Student: The target is human calsequestrin-2: LNFPTYDGKDRVVSLSEKNFKQVLKKYDLLCLYYHEPVSSDKVTQKQFQLKEIVLELVAQVLEHKAIGFVMVDAKKEAKLAKKLGFDEEGSLYILKGDRTIEFDGEFAADVLVEFLLDLIEDPVEIISSKLEVQAFERIEDYIKLIGFFKSEDSEYYKAFEEAAEHFQPYIKFFATFDKGVAKKLSLKMNEVDFYEPFMDEPIAIPNKPYTEEELVEFVKEHQRPTLRRLRPEEMFETWEDDLNGIHIVAFAEKSDPDGYEFLEILKQVARDNTDNPDLSILWIDPDDFPLLVAYWEKTFKIDLFRPQIGVVNVTDADSVWMEIPDDDDLPTAEELEDWIEDVLSGKIN

The starting binder is a nanobody: QVQLQESGGGLVQAGGSLRLSCTTSGFKIDREAFSWFRQAPGEEREFVGAISWSGEITEYADSVKGRFTISRDNAKNTFYLQMNSLKTEDTAVYYCAKSRYRYMDYTPSEYDYWGQGTQVTVSS

Modelled complex:
Amino acid sequence: LNFPTYDGKDRVVSLSEKNFKQVLKKYDLLCLYYHEPVSSDKVTQKQFQLKEIVLELVAQVLEHKAIGFVMVDAKKEAKLAKKLGFDEEGSLYILKGDRTIEFDGEFAADVLVEFLLDLIEDPVEIISSKLEVQAFERIEDYIKLIGFFKSEDSEYYKAFEEAAEHFQPYIKFFATFDKGVAKKLSLKMNEVDFYEPFMDEPIAIPNKPYTEEELVEFVKEHQRPTLRRLRPEEMFETWEDDLNGIHIVAFAEKSDPDGYEFLEILKQVARDNTDNPDLSILWIDPDDFPLLVAYWEKTFKIDLFRPQIGVVNVTDADSVWMEIPDDDDLPTAEELEDWIEDVLSGKIN
Amino acid sequence: QVQLQESGGGLVQAGGSLRLSCTTSGFKIDREAFSWFRQAPGEEREFVGAISWSGEITEYADSVKGRFTISRDNAKNTFYLQMNSLKTEDTAVYYCAKSRYRYMDYTPSEYDYWGQGTQVTVSS
Repeated sequence: LNFPTYDGKDRVVSLSEKNFKQVLKKYDLLCLYYHEPVSSDKVTQKQFQLKEIVLELVAQVLEHKAIGFVMVDAKKEAKLAKKLGFDEEGSLYILKGDRTIEFDGEFAADVLVEFLLDLIEDPVEIISSKLEVQAFERIEDYIKLIGFFKSEDSEYYKAFEEAAEHFQPYIKFFATFDKGVAKKLSLKMNEVDFYEPFMDEPIAIPNKPYTEEELVEFVKEHQRPTLRRLRPEEMFETWEDDLNGIHIVAFAEKSDPDGYEFLEILKQVARDNTDNPDLSILWIDPDDFPLLVAYWEKTFKIDLFRPQIGVVNVTDADSVWMEIPDDDDLPTAEELEDWIEDVLSGKIN
Repeated sequence: QVQLQESGGGLVQAGGSLRLSCTTSGFKIDREAFSWFRQAPGEEREFVGAISWSGEITEYADSVKGRFTISRDNAKNTFYLQMNSLKTEDTAVYYCAKSRYRYMDYTPSEYDYWGQGTQVTVSS
């Protein structure tokens, strides 16, 4: 991904009690960095400057969009921060309409640009042709939902669209109004199917027709798939969603033949164990996180570009990794299942 | 359509307790900041307290601090004002209010949406 060189123009506005109402009224989408006080300490100043440069670059790339970019100093503007309800220093908040999204992803220009561009799209993608059904079916590594409704004016479609707004841009919502598409997907009127990543069959959400609240609750209860991909745009939120203080982590580089094969074995383990509520494998493609590779290799003492599976303690980042010798074949699904059982039983920690 | 409706007011003896409710429609309670105001006869509306969109920040007028607590129930789309150790000075019509842009303020003119009000009368 090629970004232009930052041109040095200041596009990020410092928010204060004097200007915040005008800025809030001007933009339907606002990217707000609620930053820690900038001390005289050289390390803290450099860390702030790097984040400021990222935001200025994002604002430059997106200058033709109707997106506002602002900063709030937690010390200098403490009263304003309280008025706006911001209590977590160092956080990036995105204000879209009445929705406040705390960005819990990698603070990187390409990640933020893609995240913001996804947020300006419609929350529901309409499918009306066979080709679009095939494109929908090829999406395997996201949670996705699809519903069949009478029209855009249906109260049930409107509830579905409102539920989609809760999860945009993390979860893919699709709809069709075409009876032929609905038949191809085995959807009944006002029925919604939920697709867990990498599974062969969707779940028809029970008790149709649904309210927005019912759809949102169902999705929230099913957000931890048995195998899930760590994504830069939500990495911290995903990491906070541990099971009993640990993550089972698998590194598999999809573009590498051994990584591809290891990922296919992981998918089989997930399909065979999807009924285990204590299991959620976190798949990391190291190609998604070029800025973190060196840090993770040093921290975990592993080669991220080889197939790896381990358990990581979320509090102190202590980790234990399955031994996969360089010269040997990849572990079988059964070997992975045995190792996972040892982790879940506490024999490995 | 945005609507706010207060309930739970009534007559109570000094030292007693009441819990007021503000039921909301047309928006989501967990996306908005809300405030409670009160107005005694012949007086201007006075700030009582506020809660942020996250629910994590609360603010109270000095006259009620320690005695009143704001909370919310997202499932019921409802905010509450728990009033304890009530004094005759607390007698007023109580209003829930929100601004258009999710900020909290002490000033009634900053608020775009108001409930009808509920009477609280504290007898000695």

Where do they meet?

Tutor: The structures and binding effects here are all predictions, so they may be mistaken. Numbering runs sequentially along each chain, without an antibody scheme.

The binder's CDR2 and CDR3 loops meet a target helix ending in K82, K83 and L84, and CDR2 also covers the following loop, G85 to D87. CDR3 reaches another target helix around F20 and K21. CDR1 lies against target D98 and R99 and forms a salt bridge with target E212.

Student: Is the nanobody expected to be a worse binder after M104E?

Tutor: Yes, it is predicted to bind far worse. In CDR3, M104 makes a backbone-to-backbone hydrogen bond with target K83, whereas the mutant has no reliable placement. Glutamate has the same backbone, so its charged side chain is the likely difficulty, despite the lysines nearby. The start remains the best design so far.

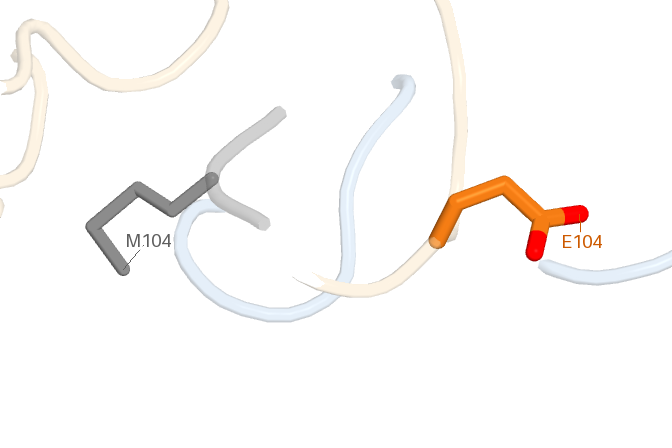
M104E, with the old binder laid onto the new pose, the old side chain gray and the new one orange; target residues, blue in close-ups, are too distant to appear. Throughout, dashed lines are the polar contacts of just the one model drawn; a bond that most other predictions lack is treated as absent in the text.

Student: Does E56T in CDR2 enhance binding?

Tutor: Yes, predicted binding is enhanced, and T56 is kept. E56 only grazes target D87, while T56 hydrogen-bonds to it. A small, neutral hydroxyl probably suits that aspartate better than another negative charge. Elsewhere, binder Y103 gains contact with target L24, and binder D105 switches its salt bridge from target K83 to K21.

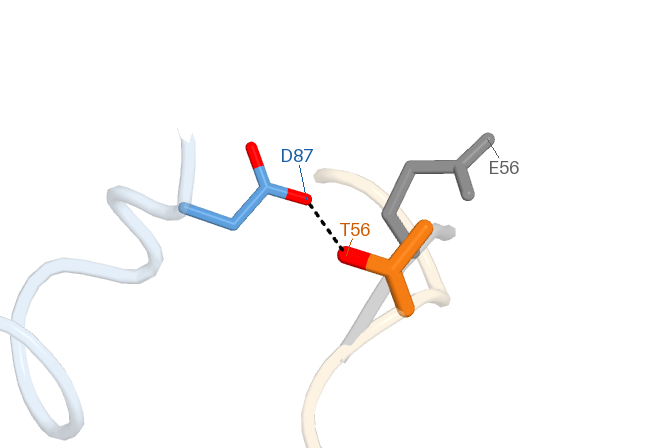
E56T beside target D87.

Student: With T56 in place, is the E59N mutant predicted to be the better binder?

Tutor: No, it is predicted to be far worse, so E59 stays. This CDR2 glutamate forms a salt bridge with target K82. Neutral asparagine cannot pair charges with lysine, which may be why the mutant finds no convincing fit.

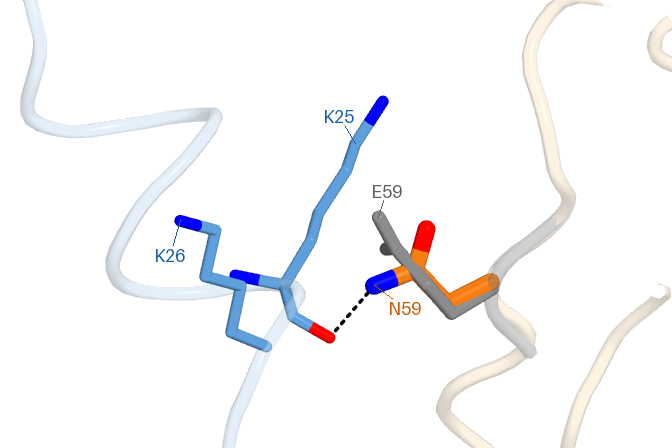
E59N with target K25 and K26, the old binder laid onto the new pose.

Student: Does E59S make a worse binder than the best design so far?

Tutor: Yes, computed binding is far worse, and the mutation is dropped. The salt bridge to target K82 gives way to a glancing contact, and binder K28 loses its bridge to target E212. Both neutral replacements suggest that negative charge helps here.

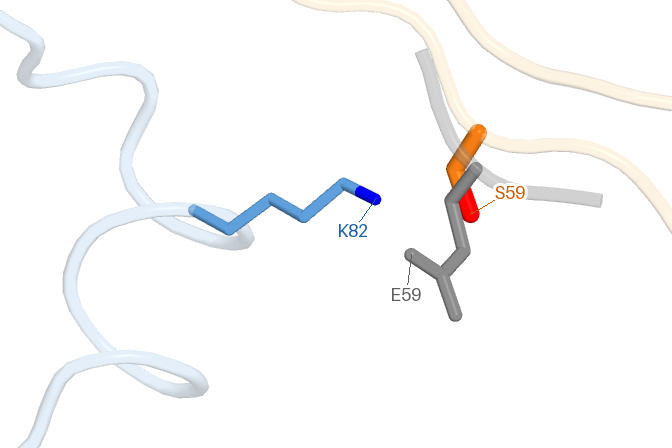
E59S beside target K82.

Student: Is binding enhanced by R31H in CDR1?

Tutor: No, it is predicted to diminish, so R31 stays. Arginine rests against target D98 and forms a salt bridge with it. Histidine touches target D98 and R99 but lacks the bridge, probably because it is shorter and mostly uncharged. Binder R102 also loses a hydrogen bond to the backbone of target R99.

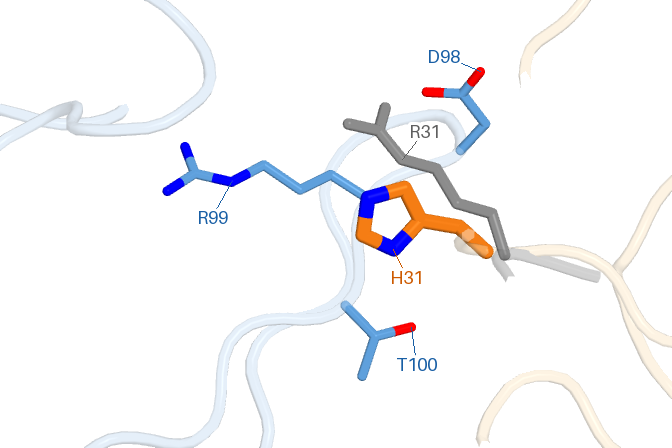
R31H with target D98, R99 and T100.

Student: Is the E59D mutant predicted to bind better?

Tutor: Yes, it is predicted to be better, and D59 joins T56 in the best design so far. Aspartate preserves the salt bridge with target K82 and also packs against that lysine. The same charge on a shorter side chain seems to fit more snugly.

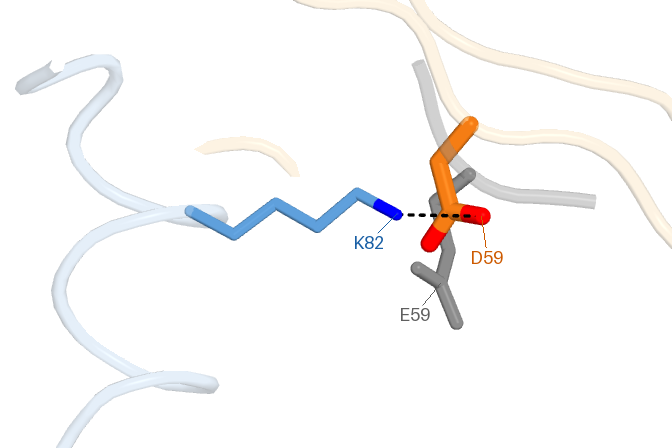
E59D beside target K82.

Student: Is binding worse after D59E and M104L together?

Tutor: Yes, far worse in the prediction, and neither is kept. Binder D59 pairs with target K82 and binder M104 lies against target K82 and K83, but the mutant cannot be placed reliably. It differs from the earlier E56T design only by M104L, which points to leucine. Its branched shape may fit poorly where flexible methionine is accommodated.

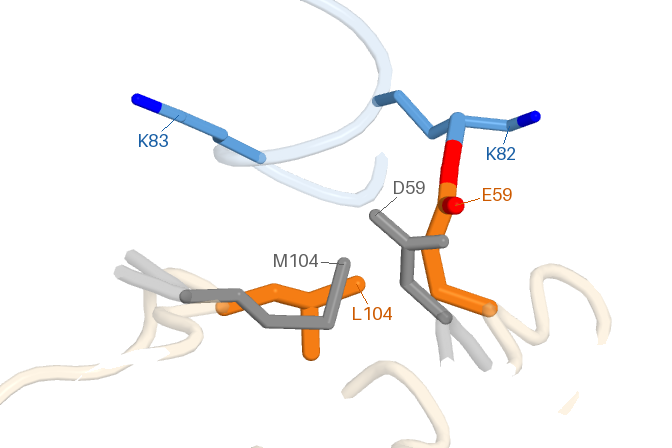
M104L and D59E with target K82 and K83.

Student: Does pairing S54L with M104L enhance binding?

Tutor: No, modelled binding is greatly diminished, and the pair is dropped. Beforehand, S54 in CDR2 just brushes target G85, and binder M104 rests on target K82 and K83. The mutant has no dependable arrangement from which to read contacts. Since M104L is already suspect, the effect of S54L is unclear.

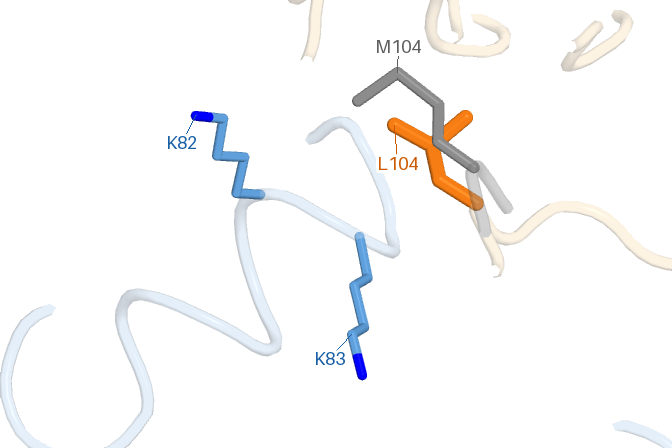
M104L with target K82 and K83.

Student: Is a mutant with E32Y and D59A predicted to be the better binder?

Tutor: No, it is predicted to be far worse, and the best design so far stands. E32Y removes a CDR1 negative charge near target D98, while D59A removes the salt bridge to target K82. No trustworthy complex emerges, and this pair alone cannot separate their effects.

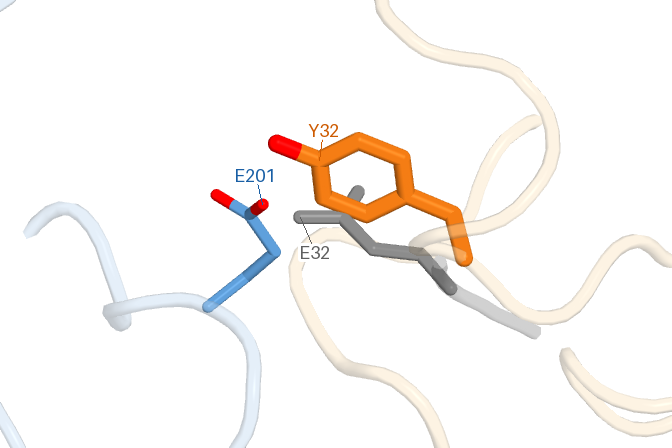
E32Y with target E201, the old binder laid onto the new pose.

Student: Is the nanobody a worse binder after I57T and M104F?

Tutor: No, it is expected to bind better, and both carry forward. In CDR2, I57 lies against target K82, G85 and D87. T57 still touches the first two and adds a hydrogen bond to the backbone of K82. Binder F104 retains methionine's packing against target K82 and K83 and its backbone bond to K83.

Binder S54 also gains a hydrogen bond to the backbone of target G85, while binder D59 loses its packing and salt bridge with target K82, so that bridge seems dispensable in this setting. The new hydroxyl or the flat ring against the lysines could each help, but neither mutation is tested alone.

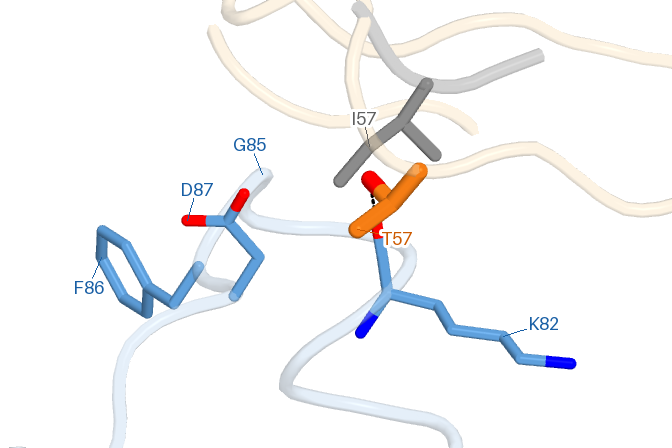
I57T with target K82, G85, F86 and D87.

Student: Does adding E32Y alone to that design enhance binding?

Tutor: Yes, predicted binding is slightly enhanced, and Y32 is kept. E32 puts a negative charge near target D98, whereas tyrosine packs against that aspartate and hydrogen-bonds to it. Binder R102 and Y103 lose packing against target D98 and K83 respectively, which may limit the gain.

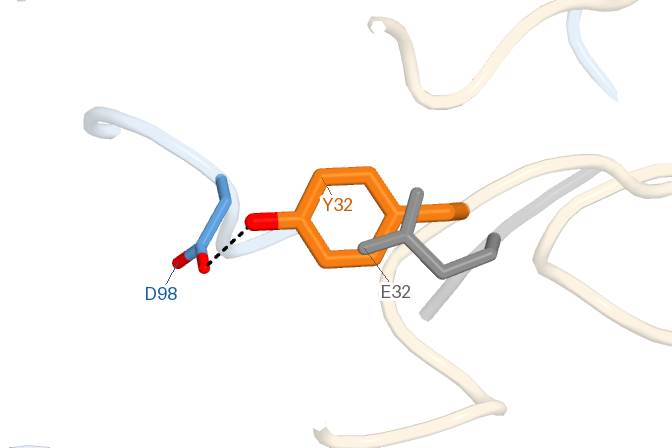
E32Y beside target D98.

Student: Is the S52L mutant predicted to bind better?

Tutor: No, it is predicted to be far worse, so S52 stays. This CDR2 serine lightly touches target K82, K83 and G85. Leucine presses against target L84 and G85, but the hydrogen bonds from binder Y32 to target D98 and from binder S54 to target G85 disappear. The added bulk probably shifts its neighbours.

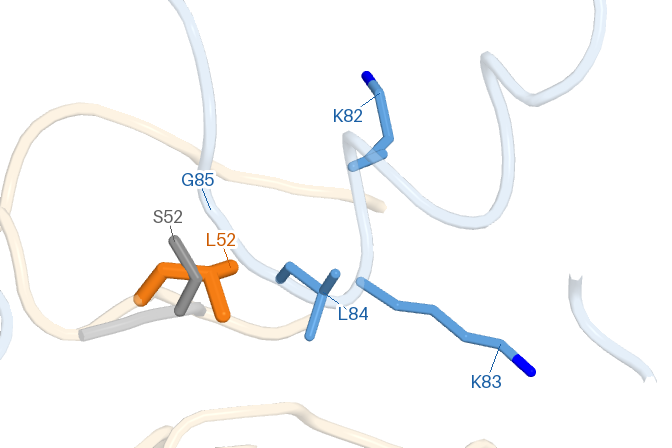
S52L with target K82, K83, L84 and G85.

Student: Is binding worse after W53S, next door in CDR2?

Tutor: Yes, computed binding is far worse, and W53 is retained. Tryptophan hydrogen-bonds to the backbone of target L84 and rests on target T100, while serine makes no consistent contact. Binder Y32 also loses hold of target D98. The large ring appears to span two parts of the site that serine cannot reach.

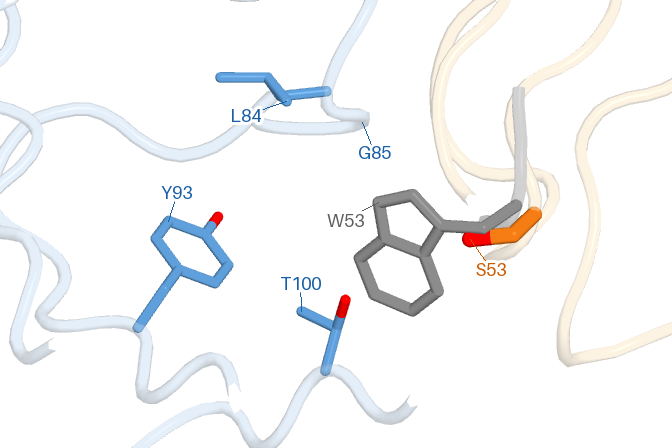
W53S with target L84, G85, Y93 and T100.

Student: Does T57L enhance binding?

Tutor: No, predicted binding falls sharply, so T57 stays. Threonine touches target K82 and G85 and hydrogen-bonds to the backbone of K82, while the mutant has no credible docking position. Leucine lacks the hydroxyl, but so does the original isoleucine, which is accommodated. Shape therefore probably matters too.

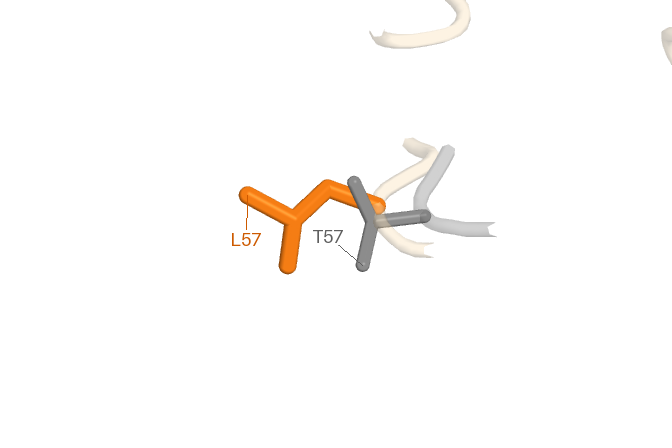
T57L, with the old binder laid onto the new pose and no target residue near enough to draw.

Student: Which design comes out best overall?

Tutor: The one carrying E32Y, E56T, I57T, E59D and M104F, which is predicted to bind far better than the start: QVQLQESGGGLVQAGGSLRLSCTTSGFKIDRYAFSWFRQAPGEEREFVGAISWSGTTTDYADSVKGRFTISRDNAKNTFYLQMNSLKTEDTAVYYCAKSRYRYFDYTPSEYDYWGQGTQVTVSS

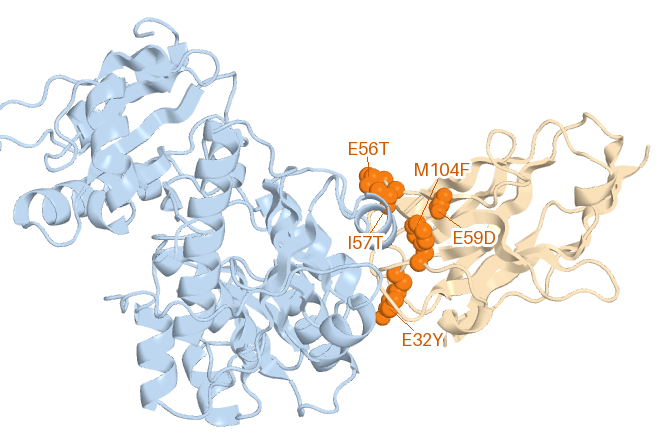
The whole final complex, with the target pale blue, the binder pale orange and the side chains that differ from the start as orange spheres.

Student: What does this target want from a binder?

Tutor: Along target K82 to D87, the predictions favor small polar side chains at binder positions 52, 56 and 57, with the large W53 reaching across to target T100. Near target D98, they favor a positive arginine at binder position 31 and, slightly, tyrosine at 32. Aspartate fares best at binder position 59, although its salt bridge does not persist.

In CDR3, they favor phenylalanine at 104, tested only alongside T57, and accept methionine. Binder R102 hydrogen-bonds to target G97, R99 and T100, binder Y103 covers target F20, L24 and L84, and binder D105 and E110 pair with target lysines, though no mutant tests these positions.

The predictions argue against acids facing target D87 or D98, bulk at binder position 52, a small residue at 53, neutral replacements at 59, leucine at 57, and leucine or glutamate at 104.